# Substitutions in a minibinder against a Terriglobus hydrolase

The target is a putative hydrolase of the HAD superfamily from Terriglobus.

Target sequence: MLRNHRTTDLGYNRPMSSLDAVLFDYGMVLSAPRNPQIWSELAGLSGMSEAELERVYWMYRDEYDAGILTGEEFWSNVGASAGATYSPDLLSQMNAGDVRLWGDLNEPMVQWVLQLHRAGIRTGILSNMGDRMSEGLASRFDWIGRFHHTVWSHALKMRKPDPAIYAESASGLGVAPARILFIDDKPENTSAAIAFGMQAIVYKDFDSFTAEMESRGFGDLLRIASSGAR

Starting binder sequence: MDEGRDLFAILQAIRKGKVKGSAEIAQKAYRAILEYFAKHPEDFEKGMEENEKSKKDAEVEVLEIEDHEDYYLLRYRIDGEEKEIKIPKK

Modelled complex:
């Protein structure tokens, strides 16, 4: 069914900005929730209960994501909190386990990313992430290398929601902020993107995400490869 | 600011690894320019548009950056011309 072509009447003074790029968070957007079996493995390796590891894991995570701590330093701090000095081999296992922990994919979103890449749509990643995480994920998933611009917080020593990281992301994408859709599961991160001038959606699940895309008039982008191939 | 085109060109040259000069100065300039654009998104968009009209990437060298109370003073060379610009901190 053809849409009415009265652009000024779509939500009345609704912006008719076409999107030229999509910018993705990784965690909880391209990834599924962390793997509970891997979490149990990490707790076992750490010598801590899962609850103890949970507290300490998040205690140092901001410094890790900011590039203040390397992956080895992050896990060393975790160990020290439990009164342990982890061997280099154990630190290596912890870093690898952390990559596996977040390695389950949000399949519908990743399939959409693959469709965007196939169609030549400009894409980026903007993720708060430490050095061993970004390295491990990029090694594990070849499609991460297909993004036009990848922003890992550790590499810039800047984290979301610092306004400067959104300026960097837009610069690397080479797209006006108003033509970028940023997708992140945390409202503080999407609010900061909007303050810089991007469009943004808070990701909760795929069904609510697709409904939001349709309500904003982005349904064609959501279906970019479906009409000819399926 | 009228110098937004130069700021965007410098930013692009640093990001692409095509800037001449000290890596330490380039990193400091990169951060200073990003902080400026974060607070002035209208200048970011204008600088991007003006750089898109250019047919070739500018040749950029970073010479010196001074950290003053209310601004950075960046001295640079662009396409052979030596310039300086005050990058406000606020």
């Amino acid at each position: 069914m053809l849409r009415n072509h009265r652009t000024t009447d779509l939500g009345y003074n609704r912006p008719m900005s076409s999107l030229d790029a999509v910018l993705f968070d990784y965690g909880m957007v391209l990834s599924a929730p962390r793997n509970p079996q891997i979490w149990s493995e990490l707790a076992g390796l750490s010598g801590m209960s899962e609850a103890e590891l949970e507290r300490v894991y998040w205690m140092y995570r901001d410094e890790y994501d900011a590039g203040i701590l390397t992956g080895e330093e992050f896990w060393s701090n975790v160990g020290a909190s439990a009164g342990a000095t982890y061997s280099p081999d154990l630190l290596s296992q912890m870093n690898a386990g952390d990559v596996r922990l977040w390695g389950d994919l949000n399949e519908p979103m990743v399939q959409w990313v693959l469709q965007l890449h196939r169609a030549g749509i400009r894409t980026g990643i903007l993720s708060n992430m430490g050095d061993r995480m970004s390295e491990g994920l990029a090694s594990r998933f070849d499609w991460i290398g297909r993004f036009h611009h990848t922003v890992w917080s550790h590499a810039l020593k800047m984290r979301k929601p610092d306004p400067a990281i959104y300026a960097e992301s837009a610069s690397g994408l080479g797209v006006a902020p108003a033509r970028i859709l940023f997708i992140d599961d945390k409202p503080e991160n999407t609010s900061a993107a909007i303050a810089f001038g991007m469009q943004a959606i808070v990701y909760k699940d795929f069904d609510s995400f697709t409904a939001e895309m349709e309500s904003r008039g982005f349904g064609d982008l959501l279906r970019i490869a479906s009409s000819g191939a399926r | 600011m009228d110098e937004g085109r130069d700021l965007f060109a410098i930013l692009q040259a640093i990001r692409k690894g095509k800037v001449k000069g000290s890596a330490e100065i380039a990193q400091k300039a990169y951060r200073a320019i990003l902080e400026y654009f974060a607070k002035h998104p209208e200048d970011f968009e204008k600088g991007m548009e003006e750089n898109e009209k250019s047919k070739k990437d500018a040749e950029v060298e970073v010479l010196e950056i001074e950290d003053h109370e209310d601004y950075y003073l960046l001295r640079y060379r662009i396409d052979g011309e030596e310039k300086e610009i005050k990058i406000p901190k606020k």

All structures and binding effects here are model predictions, and experiments might show something different.

## Q12A, R15I, R31Y and L34A

With the starting binder as the template, are these substitutions beneficial, detrimental or neutral?

Result: Highly detrimental, by prediction. In the template, Q12 hydrogen-bonds to target S171, R15 rests on target G172, and R31 and L34 meet target M158, with L34 also covering A167 and E168. The new design has no reliable pose, and the loss cannot be assigned to any one substitution.

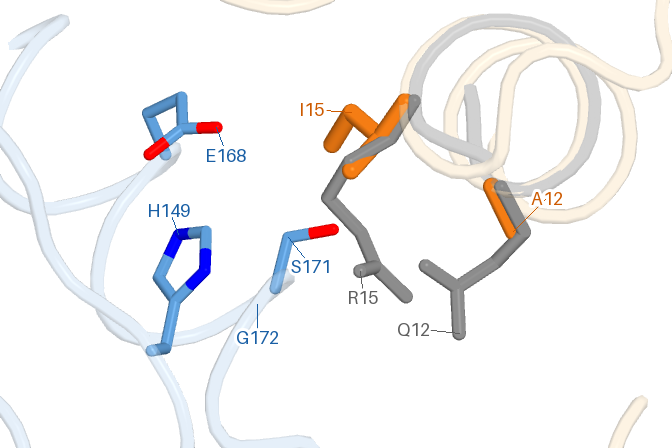
R15I and Q12A, overlaid on the template's pose near target E168, S171 and G172, with old side chains gray, new ones orange and target residues blue. In every panel, a dashed line is a polar contact in that particular model; the discussion ignores those that don't recur across predictions.

## Q12N, R31W, P41Y and M48V

After these substitutions, does the binder hold the target more or less avidly?

Result: Far less avidly, the prediction suggests. The shorter N12 loses the hydrogen bond to target S171, and W31 leaves target M158 and only grazes L156. V48 keeps target V175 and A176 but loses G174. Y41 reaches beyond target F196 to P177 and G197, yet this and gains elsewhere apparently fail to compensate.

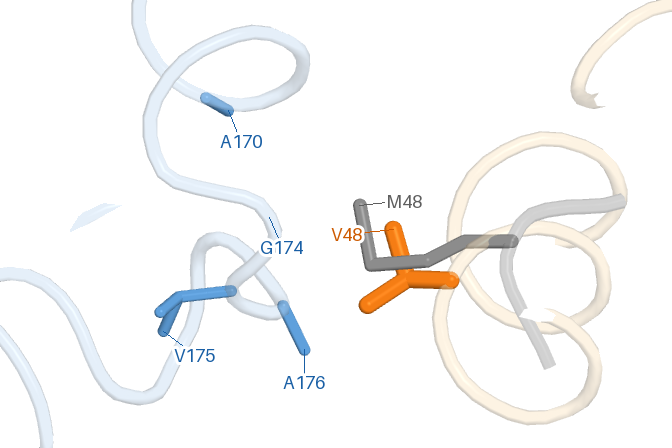
M48V beside target G174, V175 and A176.

## Q12R and R15E

What is your best estimate: does this pair in the binder's first helix strengthen, weaken or preserve binding?

Result: It weakens binding, by this computed estimate. R12 has no lasting contact to replace glutamine's bond with target S171. E15 does bond to that serine, but it brings a negative charge close to target E168, and repulsion may contribute.

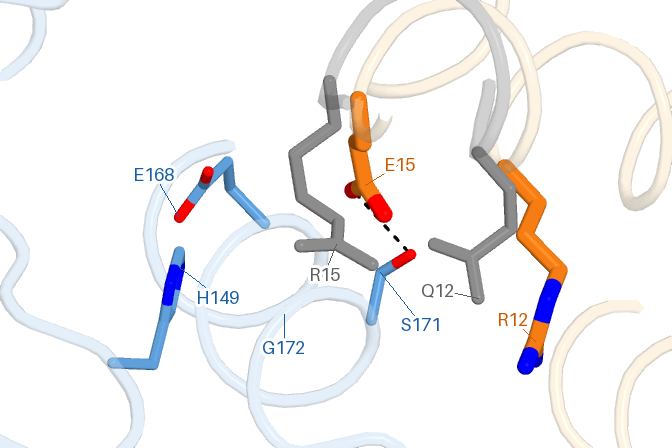
R15E and Q12R near target E168, S171 and G172.

## N51Y and K55G

What would you expect this pair to do to the strength of binding, if anything?

Result: Probably strengthen it, the model says, and this design becomes the template. Neither position, in the binder's third helix and a loop respectively, steadily touches the target before or after, so direct contacts do not explain the gain. Elsewhere, binder F8 settles against target S171, Q12 shifts its hydrogen bond to that serine's backbone, and E45 meets target P177.

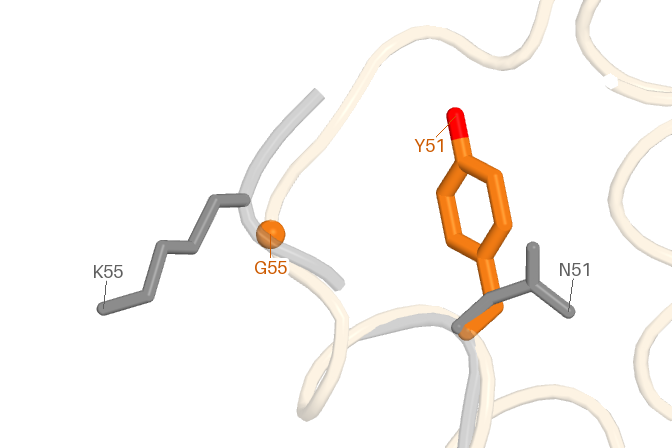
N51Y and K55G, with no target residue close enough to be drawn.

## Y30H, R31L, A38N and M48K

How would these substitutions change the interaction with the target?

Result: They would greatly weaken it, as modelled. In the template, Y30 hydrogen-bonds to target E168, and R31 bonds to the backbone of target L156 and K157, which a leucine side chain cannot do. A38 and M48 lie against target P163 and the G174–A176 loop, and both become more polar. No dependable pose remains to show which change matters most.

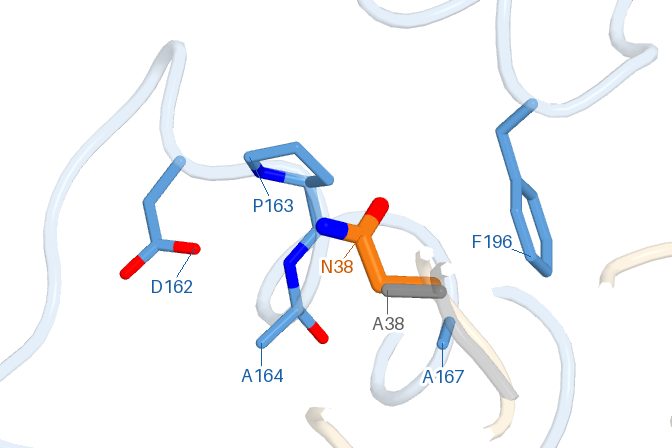
A38N, overlaid on the template's pose near target P163, A164, A167 and F196.

## R31M and L34N

How does this pair in the binder's second helix affect recognition of the target?

Result: Predicted recognition suffers badly, and the model cannot place the binder with confidence. Methionine lacks the groups with which R31 bonds to the target backbone at L156 and K157. Asparagine puts a small polar amide where L34 lies against target A167 and E168. Either loss could be responsible.

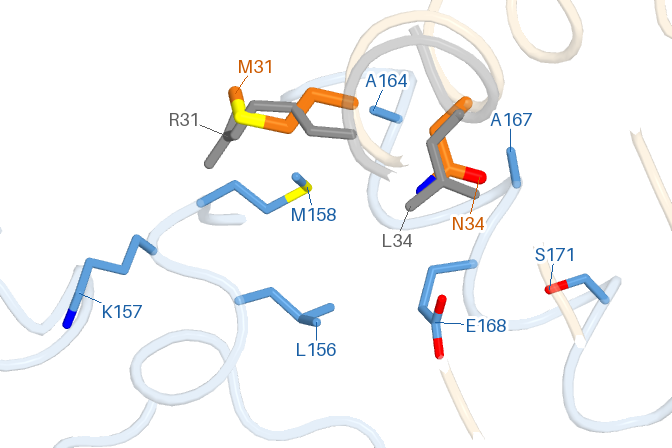
L34N and R31M near target L156, K157, M158, A167 and E168.

## F44L and M48K

Which label fits this pair in the binder's third helix: beneficial, detrimental or neutral?

Result: Detrimental, in the prediction. F44 spans target A170, S171, P177 and F196, whereas L44 keeps only S171. K48 retains target G174 but loses V175 and A176, plausibly because a charged side chain suits those nonpolar residues poorly. A new salt bridge from binder R31 to target D162 does not rescue the design.

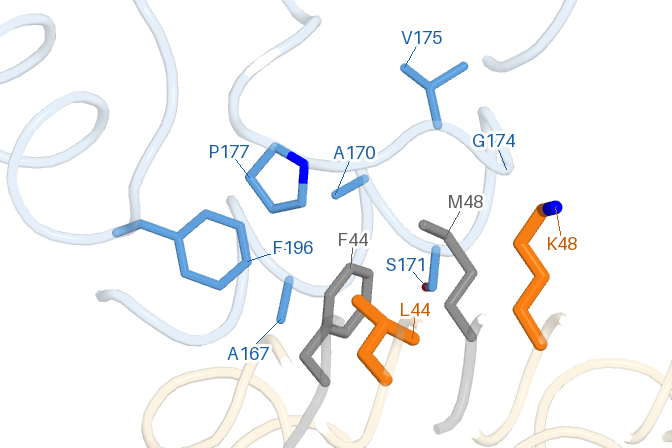
F44L and M48K near target A170, S171, G174, V175, P177 and F196.

## L11F, L34V, F37M and M48I

Does the binder engage the target more or less avidly with these substitutions?

Result: Much less avidly, it seems from the model, which finds no convincing pose. In the template, L11 brushes target S171, F37 brushes A167 and F196, L34 sits on A167 and E168, and M48 covers the G174–A176 loop. Every replacement is hydrophobic, so shape may matter too. Valine at 34, for example, is shorter than leucine and less comfortable in a helix.

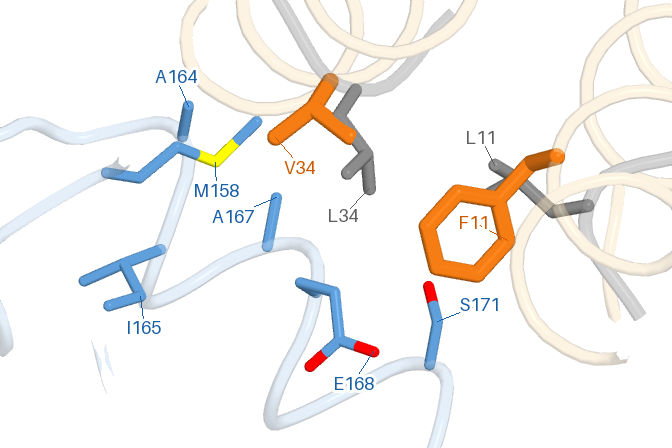
L34V and L11F near target M158, A167, E168 and S171.

## A38G, F44L, M48I and A58S

Would you estimate that these substitutions strengthen, weaken or preserve binding?

Result: They strengthen it, by the model's estimate, and this design becomes the template. G38 trades alanine's contact with target P163 for light touches on P163, A164, A167 and F196. L44 again keeps only target S171, I48 holds G174 and V175, and loop position 58 still has no steady contact.

Elsewhere, binder R15 gains a hydrogen bond to the backbone of target E168, and L34 picks up M158. Removing the side chain at 38 may let the binder settle differently, but no substitution is isolated. F44L and M48I each appeared in a poorer design, so their company evidently matters.

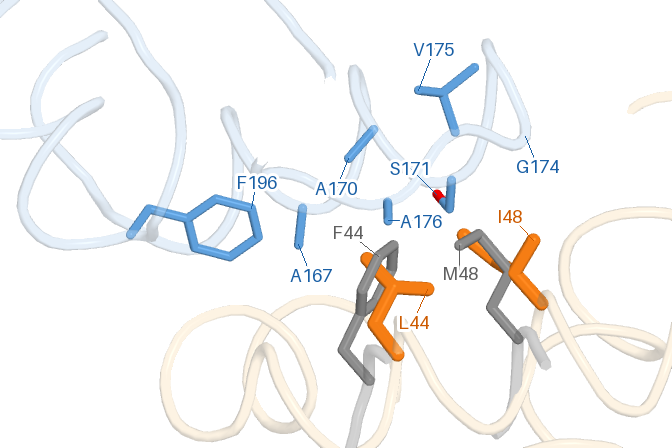
F44L and M48I near target A170, S171, G174, V175, A176 and F196.

## F8H, R15A, F37W and P41R

What, if anything, do you expect these substitutions to do to binding strength?

Result: Probably weaken it sharply, as no trustworthy pose is predicted. The template's R15 forms a salt bridge with target E168, hydrogen-bonds to its backbone and to S171, and lies over G172. Alanine's side chain offers none of those polar interactions. The other changes put histidine in place of F8 on target S171, and bulkier side chains beside target F196, so the cause may be shared.

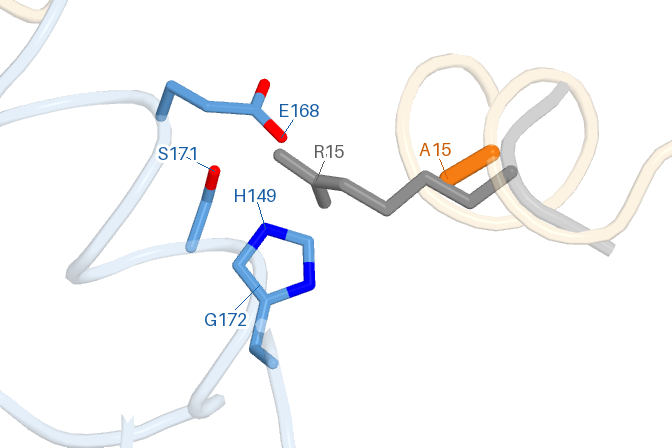
R15A, overlaid on the template's pose near target E168, S171 and G172.

## F8L, R15M, R31I and E45R

How would the interaction with the target respond to these substitutions?

Result: It would weaken, according to the model. L8 still meets target S171, M15 lies along E168, S171 and G172, and I31 stays on M158. However, the salt bridge and hydrogen bonds of both arginines disappear, which suggests that covering the same surface is not enough. R45 also only skims target A176, where E45 sits more closely.

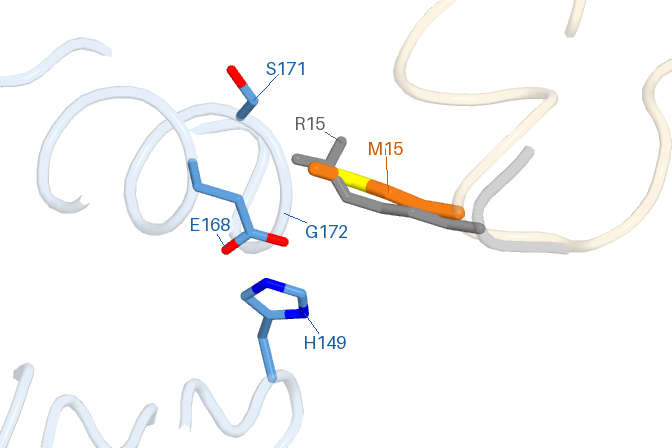
R15M beside target E168, S171 and G172.

## F37I and L44T

What effect does this pair have on how well the binder recognises the target?

Result: Recognition suffers greatly in the prediction. I37 rests on target A167, which F37 only brushes, and T44 contacts target F196 while L44's contact with S171 is lost. These shifts do not explain so large a drop. Both new residues branch at the beta carbon, which may unsettle the binder's helices.

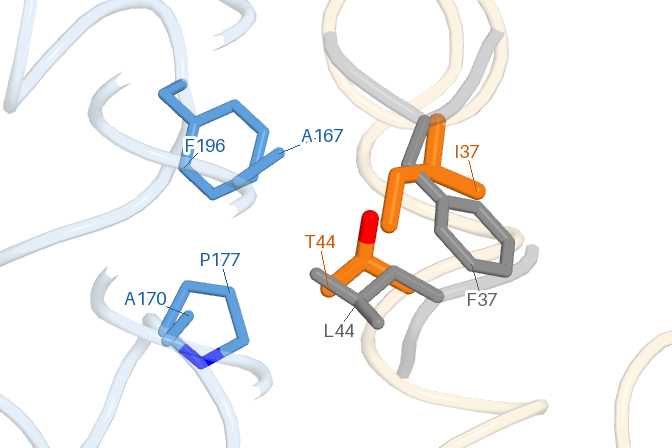
L44T and F37I near target A167, A170, P177 and F196, with the template overlaid on the new pose.

## L34Q, E35L, G38N and I48Y

Would you call these substitutions beneficial, detrimental or neutral?

Result: Strongly detrimental, as computed, with no reliable pose. Q34 puts a polar group where leucine covers target M158, A167 and E168. N38 adds bulk where glycine lies near target P163 and A164, and Y48 is much larger than the isoleucine on G174 and V175. E35 only grazes target A164 before its replacement. Crowding and lost hydrophobic contact are both plausible causes.

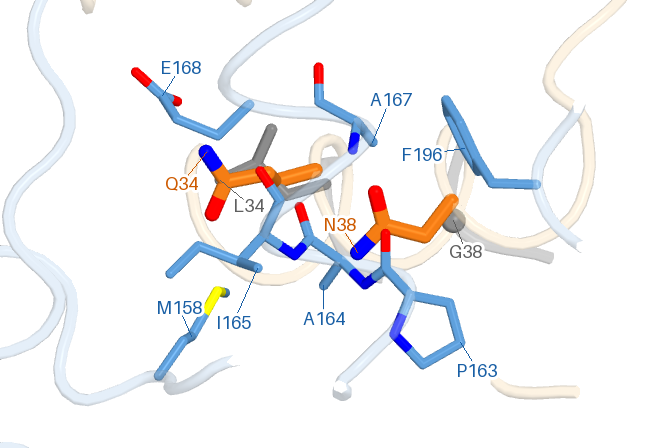
L34Q and G38N, overlaid on the template's pose near target M158, P163, A164, A167 and E168.

## R15E and E45R

After these charge reversals, does the binder bind more or less avidly?

Result: Less avidly, the model suggests. E15 keeps a hydrogen bond to target S171, but the salt bridge with E168 gives way to like charges sitting close together. R45 merely brushes target A176 and P177. Both designs with glutamate at 15 fare worse, consistent with repulsion, though neither tests it alone.

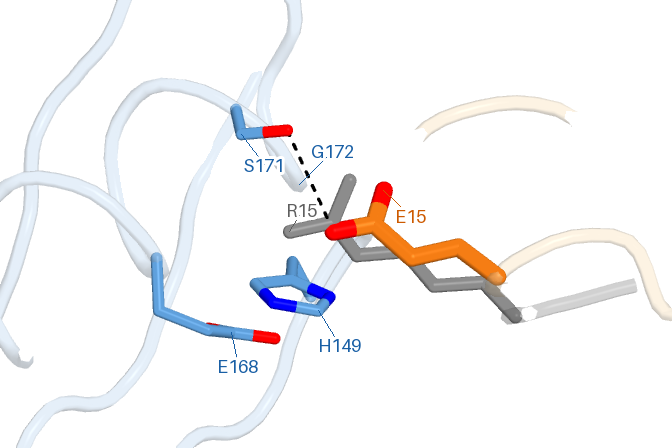
R15E beside target E168, S171 and G172.

## Q12V, R15W, L34A and P41K

By your best estimate, is binding strengthened, weakened or preserved here?

Result: Greatly weakened, by the computed estimate, and the binder has no settled pose. W15 cannot form arginine's salt bridge with target E168, and A34 has much less surface than leucine to offer M158 and A167. K41 brings a charge where proline meets target F196, while V12 replaces a glutamine that only grazes S171. Their separate effects are unknown.

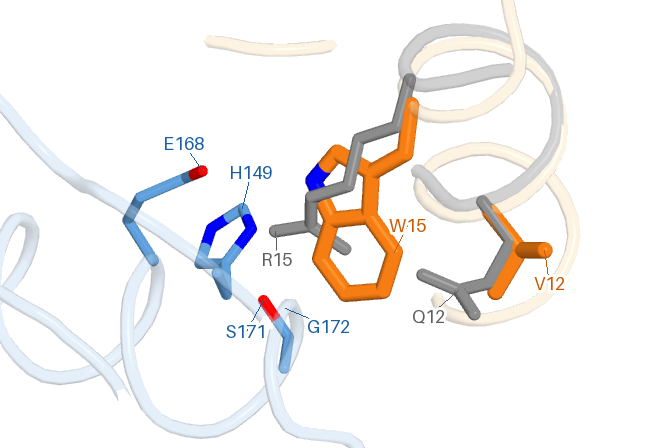
R15W and Q12V, overlaid on the template's pose near target E168, S171 and G172.

## What the target wants from a binder

The best design carries A38G, F44L, M48I, N51Y, K55G and A58S. It is predicted to bind far better than the starting binder, with a confidently modelled interface.

Final binder sequence: MDEGRDLFAILQAIRKGKVKGSAEIAQKAYRAILEYFGKHPEDLEKGIEEYEKSGKDSEVEVLEIEDHEDYYLLRYRIDGEEKEIKIPKK

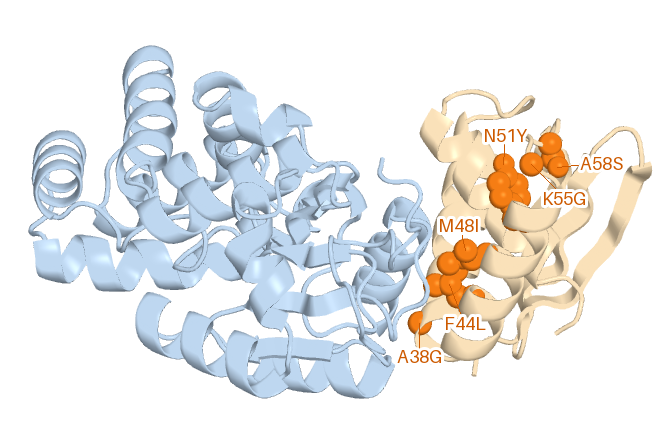
The final complex, with the target pale blue, the binder pale orange and side chains that differ from the start as orange spheres.

The predictions favor polar partners around the target's P163–G172 helix. Binder R15 pairs with target E168 and bonds to S171, and Y30 also bonds to E168. Nearby, binder R31 reaches the backbone of target L156 and K157.

They also favor well-fitted nonpolar side chains on the binder: L34 on target M158, A167 and E168, F8 and L44 on S171, P41 on F196, and I48 on G174 and V175. Binder E45 adds contact with target A176. Position 38 appears to need a small residue, glycine or alanine.

The predictions argue against a negative charge at binder position 15, losing either arginine, shrinking L34 or making it polar, asparagine at 38 and lysine at 48. Because every design changes several residues together, these preferences are inferences from recurring patterns.